Mutating a nanobody against a Thiocapsa helix-turn-helix domain

The target was a helix-turn-helix domain protein from Thiocapsa, possibly one domain of a longer chain.

Target sequence: MNRELSRSEQIGQRLTSTRIRNGWSIEELALHTNGTISKSRISNFEAGLRRPDIEIAEILATTFGDVSAAWLLKLEKSPDSSAQRPKDEPTKIAGQGSVRGFL

Starting nanobody (VHH): EVQLQASGGGLVQAGGSLRLSCAASRSISSGTPMGWYRQAPGKQRELVASIKGANNIVYPDSVKGRFAISRDNAENTVYLQMNSLKPEDTAVYYCNTVDSYFNKFWGQGTQVTVSS

A model of the two together, with the target as the first chain:
Amino acid sequence: MNRELSRSEQIGQRLTSTRIRNGWSIEELALHTNGTISKSRISNFEAGLRRPDIEIAEILATTFGDVSAAWLLKLEKSPDSSAQRPKDEPTKIAGQGSVRGFL
Amino acid sequence: EVQLQASGGGLVQAGGSLRLSCAASRSISSGTPMGWYRQAPGKQRELVASIKGANNIVYPDSVKGRFAISRDNAENTVYLQMNSLKPEDTAVYYCNTVDSYFNKFWGQGTQVTVSS
């Protein structure tokens, strides 16, 4: 498969980094959504095999409490609205979640 | 980084209650998740309770209705109230949070032993 990350894979990376920032396993994230998003669905979103729709992204954003659904869906560059910050990812393609590579 | 101290374990008869405490060495934001886990001999460590903010509290089915997590931000402390204890609740109980590098950070464990 091509090395460039698809939009769905980039969304998955944001989901993974945010979940790990909370110290949650995939199963724990599913529990924190009150089971409205299953463990297998979260796994597929993180792998980029499926893309969350708007409703799912809103549930996830509410569950996390510190990111927006728009950011999760790659409609914003920064969860803190720092769109004027021109930042190439010089180290890893994973962007803000480059530390992810250690997991 | 933060230090966590868990306490309140002990020996208790089945049907009894215990309250575990986990004190943090400094303030932890209410938005930062904290949790209780347990590990019985020969088993993997498993989630017992997790709290994020005031309203996002979860329990696995094995303890739901018997255990209650709560958080006192003024005292930098998270609690686990354990009621209707069963012998299968026997384990070392750990509290955790995440550190500034987003790694799970664990307190020392406290032993809970439930006799039949």

The site combined helical target residues, including Arg21, Asn22, Glu28, Leu31, His32, Thr63 and Phe64, with loop residues such as Gly23, Trp24 and Asp66. Numbering is sequential along each chain, not an antibody scheme, and all mutations were in the binder. Every structure and change in binding here was computed, and none was checked by measurement.

Design 1. Think of P33I/K52E/N56D/V58T as a predicted downgrade to binding. It had no reliable pose. In the starting binder, CDR1 Pro33 lay against target Asn22 and Trp24. In CDR2, Lys52 rested on Trp24 and hydrogen-bonded to Asn22 and the Phe64 backbone, Asn56 bonded to His32, and Val58 touched Leu31 and His32. Acids at 52 and 56 would remove hydrogen-bond donors, a plausible but unisolated cause.

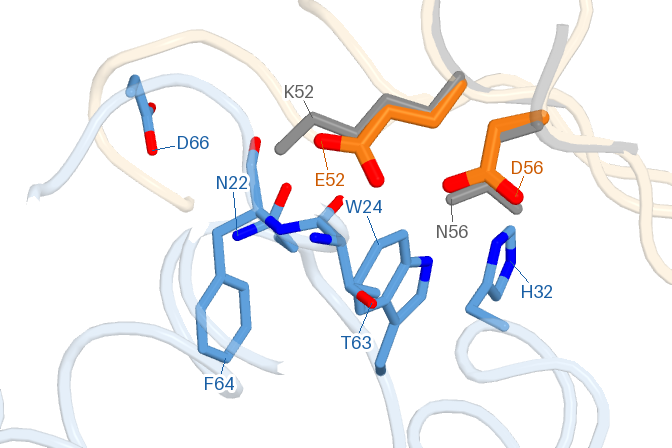
K52E and N56D on the earlier pose near target Asn22, Trp24, His32 and Phe64, with old side chains gray, new ones orange and target residues blue. These views use one predicted model apiece and draw its polar contacts as dashes; the text follows the consensus of the predictions, so the two can differ.

Design 2. Against the running best, the G31N/P33L/S50T/F102S variant lost on predicted affinity. Its placement was uncertain. Binder Gly31 had made no steady contact, but CDR2 Ser50 had hydrogen-bonded to target His32 and CDR3 Phe102 had leaned on Arg21. Extra bulk at 33 or 50 may have been awkward, though blame could not be assigned.

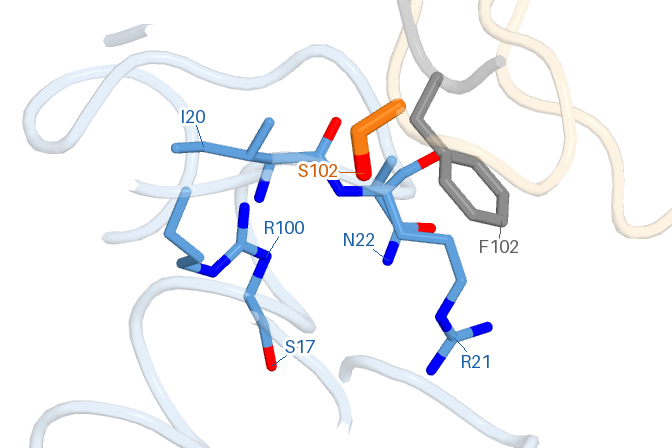
F102S on the earlier pose, near target Ile20, Arg21 and Asn22.

Design 3. Judged against the running best, the N55D/F102Y variant's modelled hold on the target was neither firmer nor looser. Binder position 55 in CDR2 stayed out of steady contact, and Tyr102 lay on target Arg21 as phenylalanine had, its hydroxyl apparently adding little. Neither mutation was kept.

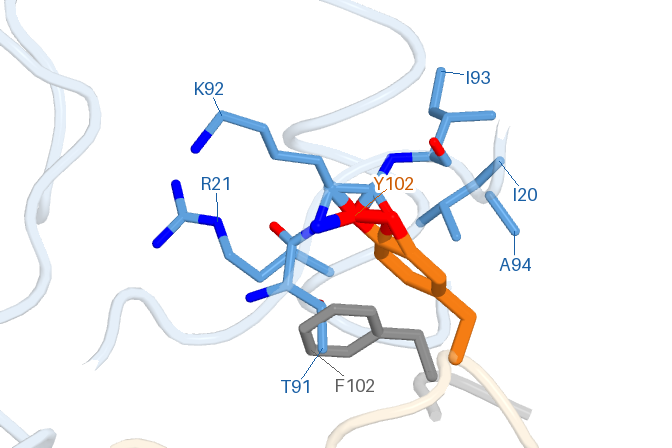
F102Y near target Ile20 and Arg21, with the old binder laid onto the new pose.

Design 4. P33D/N56Y was a predicted loss for binding. No dependable pose emerged. Aspartate put charge where binder Pro33 had met target Asn22 and Trp24, while tyrosine replaced the compact amide bonded to His32 with a large ring. Either could have spoiled the fit.

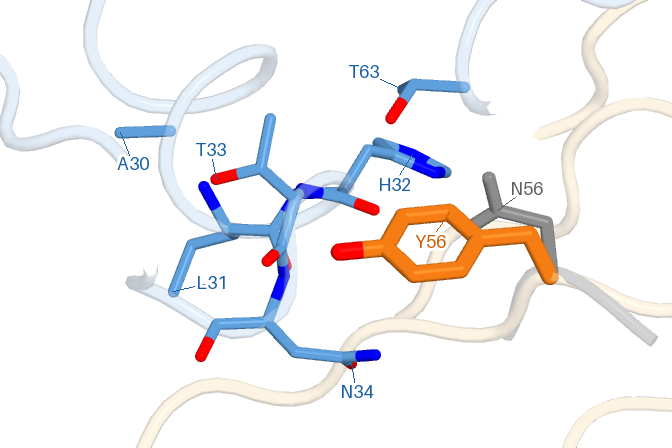
N56Y on the earlier pose, near target Leu31, His32 and Thr63.

Design 5. Think of G31D/V58A as an upgrade to computed binding. It became the running best. Binder Asp31, like the glycine, had no steady partner, and Ala58 still touched target Leu31 and His32, while CDR3 Lys104 lost its contacts with Gly23. A smaller residue at 58 may have let CDR2 settle more comfortably, but the two mutations were not tested apart.

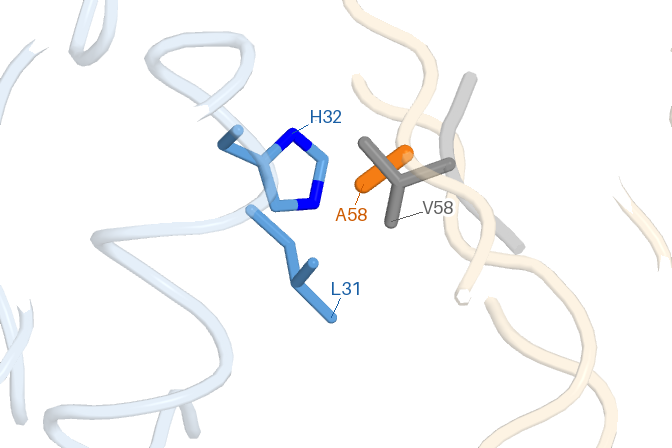
V58A beside target Leu31 and His32.

Design 6. Against the running best, the S50G/N56D variant lost heavily on predicted affinity. It could not be placed with confidence. Binder Ser50 and Asn56 had both packed against and hydrogen-bonded to target His32, with Asn56 also bonding to the Thr63 backbone. Glycine has no hydroxyl, and aspartate cannot donate to a backbone carbonyl, so this network probably suffered.

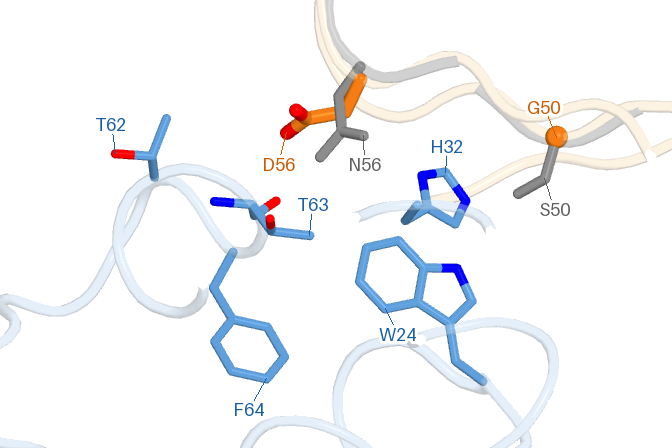
S50G and N56D on the earlier pose, near target Trp24, His32 and Thr63.

Design 7. Judged against the running best, the I28L/F102Y variant's predicted hold was about the same. Binder position 28 in CDR1 had no steady contact either way, and the ring at 102 stayed on target Arg21. Binder Ser50 gained a hydrogen bond to Trp24 and Lys104 returned to Gly23, but Pro33 left Trp24. The pair was not carried forward.

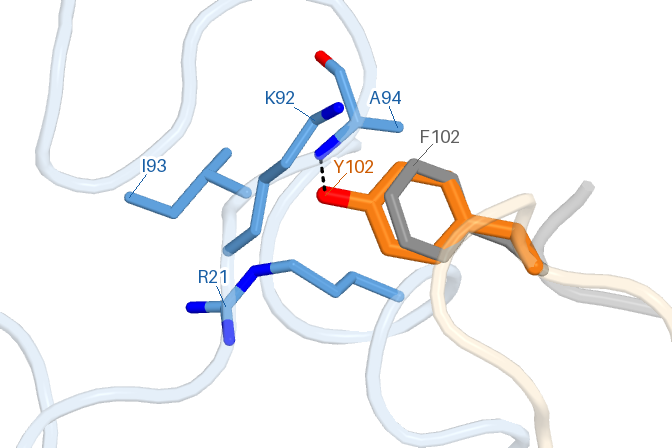
F102Y beside target Arg21, with the old binder laid onto the new pose.

Design 8. S50E/F102L was a large loss for predicted binding. The pose was unresolved. Leucine removed the aromatic ring from target Arg21, and glutamate put a long, charged side chain where little Ser50 had fitted against His32. Crowding at 50 seemed the likelier problem.

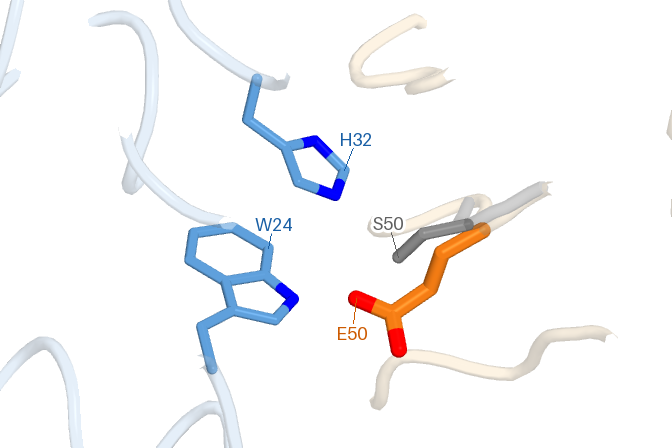
S50E on the earlier pose, near target Trp24 and His32.

Design 9. Think of P33S/S50E/F102L/K104L as a steep predicted downgrade. Again there was no trustworthy pose. Besides repeating the previous pair, it removed the binder's proline ring from target Asn22 and Trp24, and the charge with which Lys104 formed a salt bridge to Glu28 in the running best. Their separate costs were unknown.

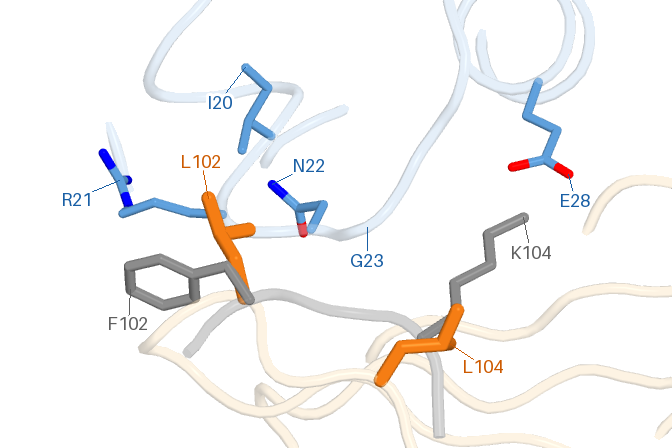
F102L and K104L on the earlier pose, near target Arg21, Gly23 and Glu28.

Design 10. Against the running best, the D31F/N56D variant lost badly on computed affinity. Its binding mode was uncertain. Binder Asp31 had no steady contact to lose, which cast suspicion on replacing the Asn56 amide that bonded to target His32 and the Thr63 backbone. An effect of phenylalanine on CDR1 remained possible.

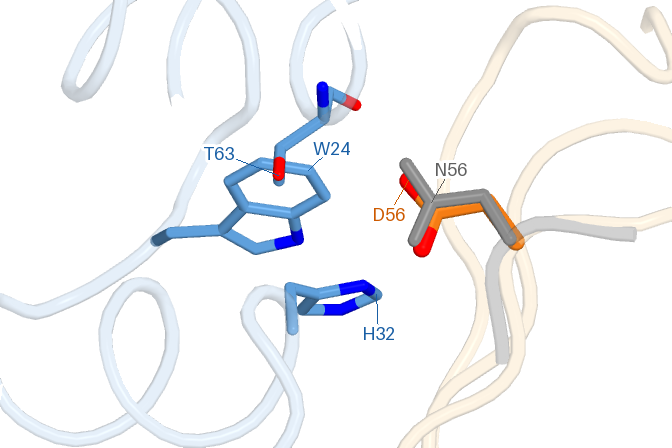
N56D near target Trp24, His32 and Thr63.

Design 11. Judged against the running best, the I28L/G53T/Y101S/F102Y variant's modelled hold was firmer. All four mutations were carried forward. Binder positions 28, 53 (CDR2) and 101 (CDR3) made no steady contact before or after. Tyr102 kept target Arg21 and added Lys87, while Pro33 lost Trp24. Since I28L/F102Y alone had tied, G53T or Y101S probably contributed, perhaps through loop shape.

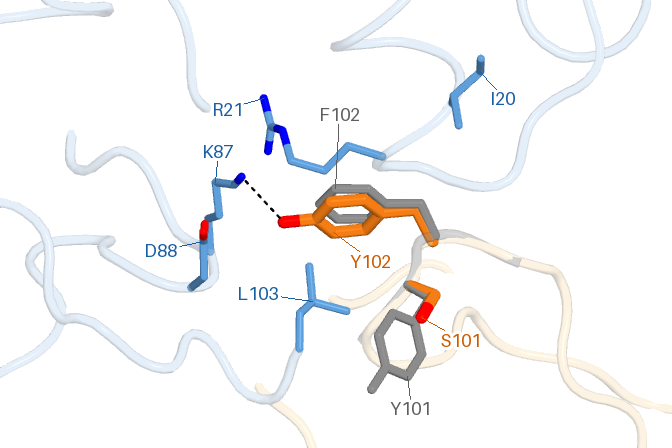
F102Y and Y101S near target Arg21 and Lys87, with the old binder laid onto the new pose.

Design 12. S29P/Y102S was a predicted gain for binding. It became the running best. Binder position 29 in CDR1 remained without steady contact. Ser102 only grazed target Ile20 and Arg21, giving up tyrosine's packing on Arg21 and Lys87, but CDR3 Val98 now settled against Asn22 and Gly23. Proline may have stiffened CDR1, or the smaller serine may have let CDR3 reseat.

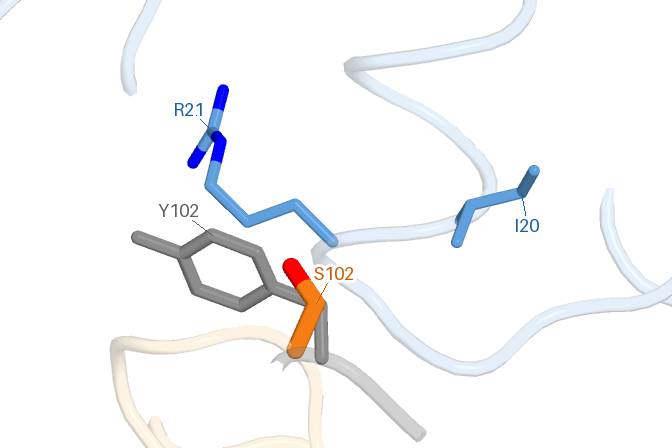
Y102S near target Ile20 and Arg21, with the old binder laid onto the new pose.

Design 13. Think of S50H/N55S as a major downgrade to predicted binding. Binder Ser50 had hydrogen-bonded to target Trp24 and His32. Histidine kept the His32 bond and pressed against Trp24 and Glu28, but lost the Trp24 bond. Binder Lys52 gained packing on Asn22 as Val98 lost it. With position 55 still lacking steady contact, the likeliest explanation was a ring too large for serine's space.

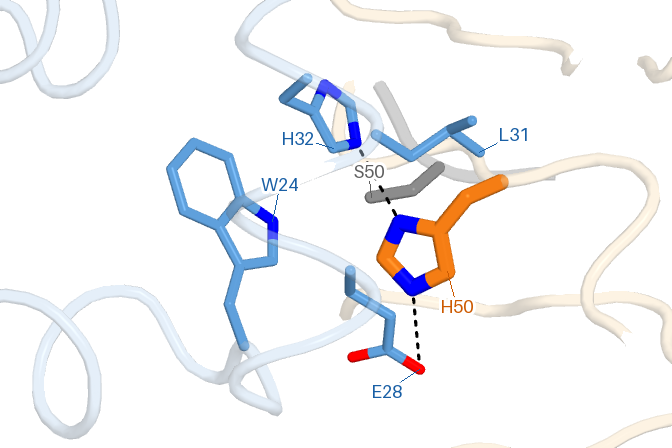
S50H among target Trp24, Glu28, Leu31 and His32.

Design 14. Against the running best, the S50G/N56D variant lost by a wide margin on predicted affinity. As in design 6, no convincing pose appeared. The pair removed the binder groups that had bonded to target Trp24, His32 and the Thr63 backbone, and the mutations adopted since evidently could not compensate.

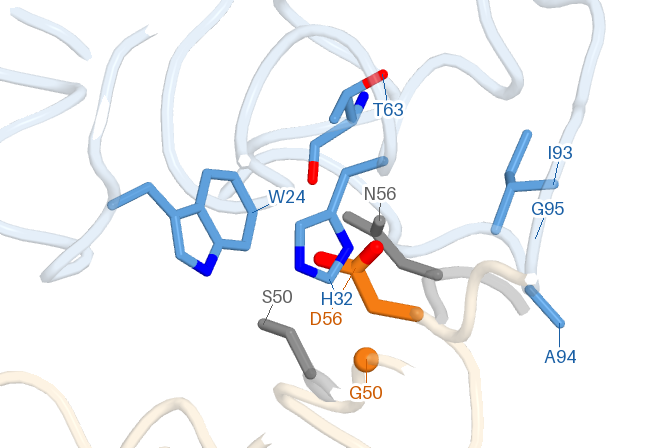
S50G and N56D near target Trp24, His32 and Thr63.

Design 15. Judged against the running best, the S50N/I51E/K52T/V98S variant's computed hold was far looser. It lacked a credible pose. Binder Lys52 had spanned target Asn22, Trp24 and the Phe64 backbone and formed a salt bridge with Asp66, and threonine has neither that reach nor the charge. The variant also enlarged Ser50, charged a position that had only brushed His32 (Ile51), and made Val98 polar against Asn22 and Gly23. No single cause could be isolated.

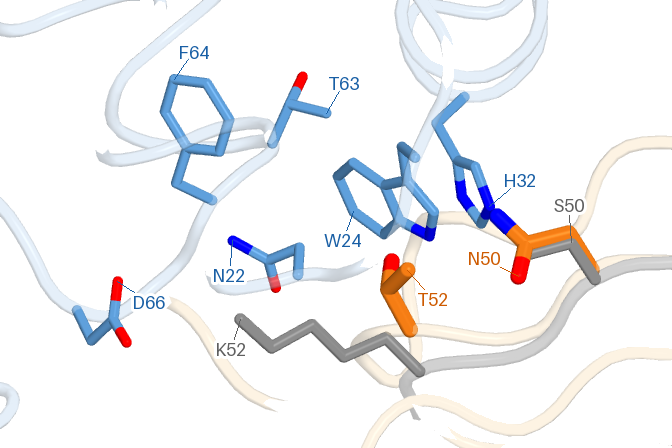
K52T and S50N on the earlier pose, near target Asn22, Trp24, His32 and Asp66.

Design 16. N56S/Y59W was predicted to be binding-neutral. Binder Ser56 preserved the hydrogen bonds to target His32 and the Thr63 backbone, adding a bond from its own backbone to His32 and packing on Thr63. CDR2 Trp59, like tyrosine, only skimmed Leu31. The pose shifted, however: binder Asp31 approached the like-charged target Asp66, and contacts including Leu47 with Glu28 and Ser50 with Trp24 were lost. Gains and losses may have cancelled, and neither mutation was kept.

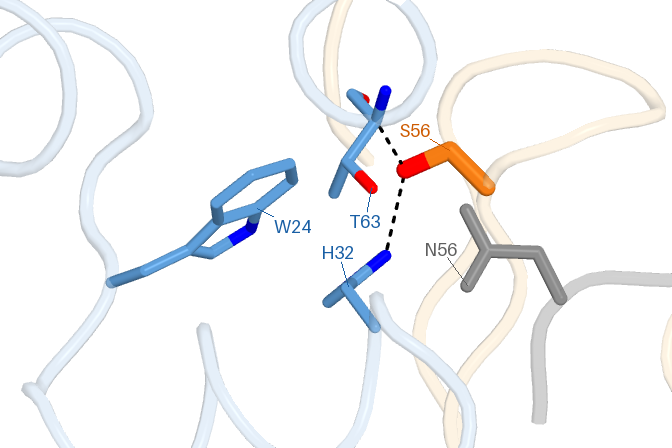
N56S near target Trp24, His32 and Thr63.

Design 17. Think of N56F/S102E as a severe predicted downgrade. Its pose could not be pinned down. Binder Ser102 had only lightly met target Ile20 and Arg21, whereas Asn56 had bonded to His32 and the Thr63 backbone. Phenylalanine's bulky side chain could not replace those bonds, making it the stronger suspect.

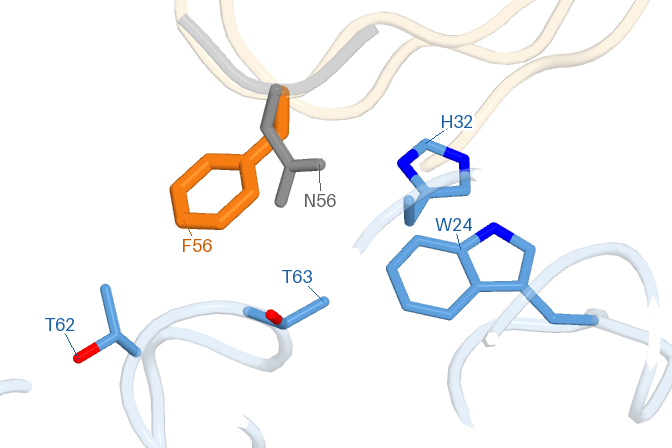
N56F on the earlier pose, near target Trp24, His32 and Thr63.

Design 12 was the best overall, with a confidently modelled interface and far better predicted binding than the start. It carried I28L/S29P/G31D/G53T/V58A/Y101S/F102S.

Final sequence: EVQLQASGGGLVQAGGSLRLSCAASRSLPSDTPMGWYRQAPGKQRELVASIKTANNIAYPDSVKGRFAISRDNAENTVYLQMNSLKPEDTAVYYCNTVDSSSNKFWGQGTQVTVSS

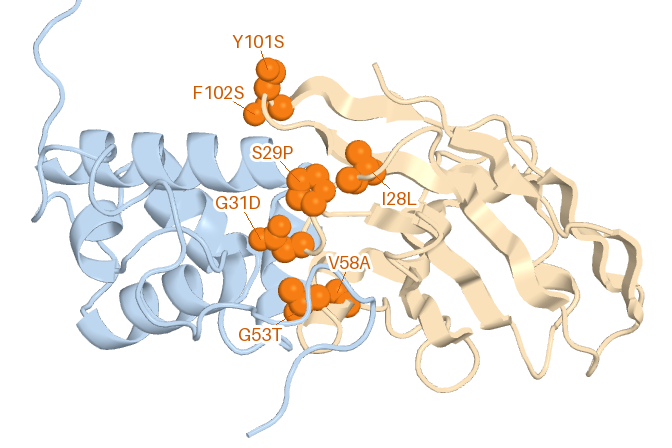
The final complex, with the target pale blue, the binder pale orange and side chains differing from the start as orange spheres.

For this target, the predictions favored a compact, polar CDR2: serine at binder position 50 to bond with target Trp24 and His32, asparagine or possibly serine at 56 for His32 and the Thr63 backbone, and a long, positive Lys52 reaching Asn22, Trp24, Phe64 and Asp66. Around that core, small nonpolar binder residues fitted well, with Ala58 on Leu31 and His32, Pro33 on Asn22, and Val98 on Asn22 and Gly23. Binder Lys104 also lay on Gly23, and framework Tyr37 and Leu47, never varied, met target Glu28. Position 102 did not need an aromatic ring.

The predictions disfavored replacing binder Ser50, Lys52 or Pro33, and putting an acid or aromatic ring at 56. Every design changed several residues at once, so these preferences remain inferences.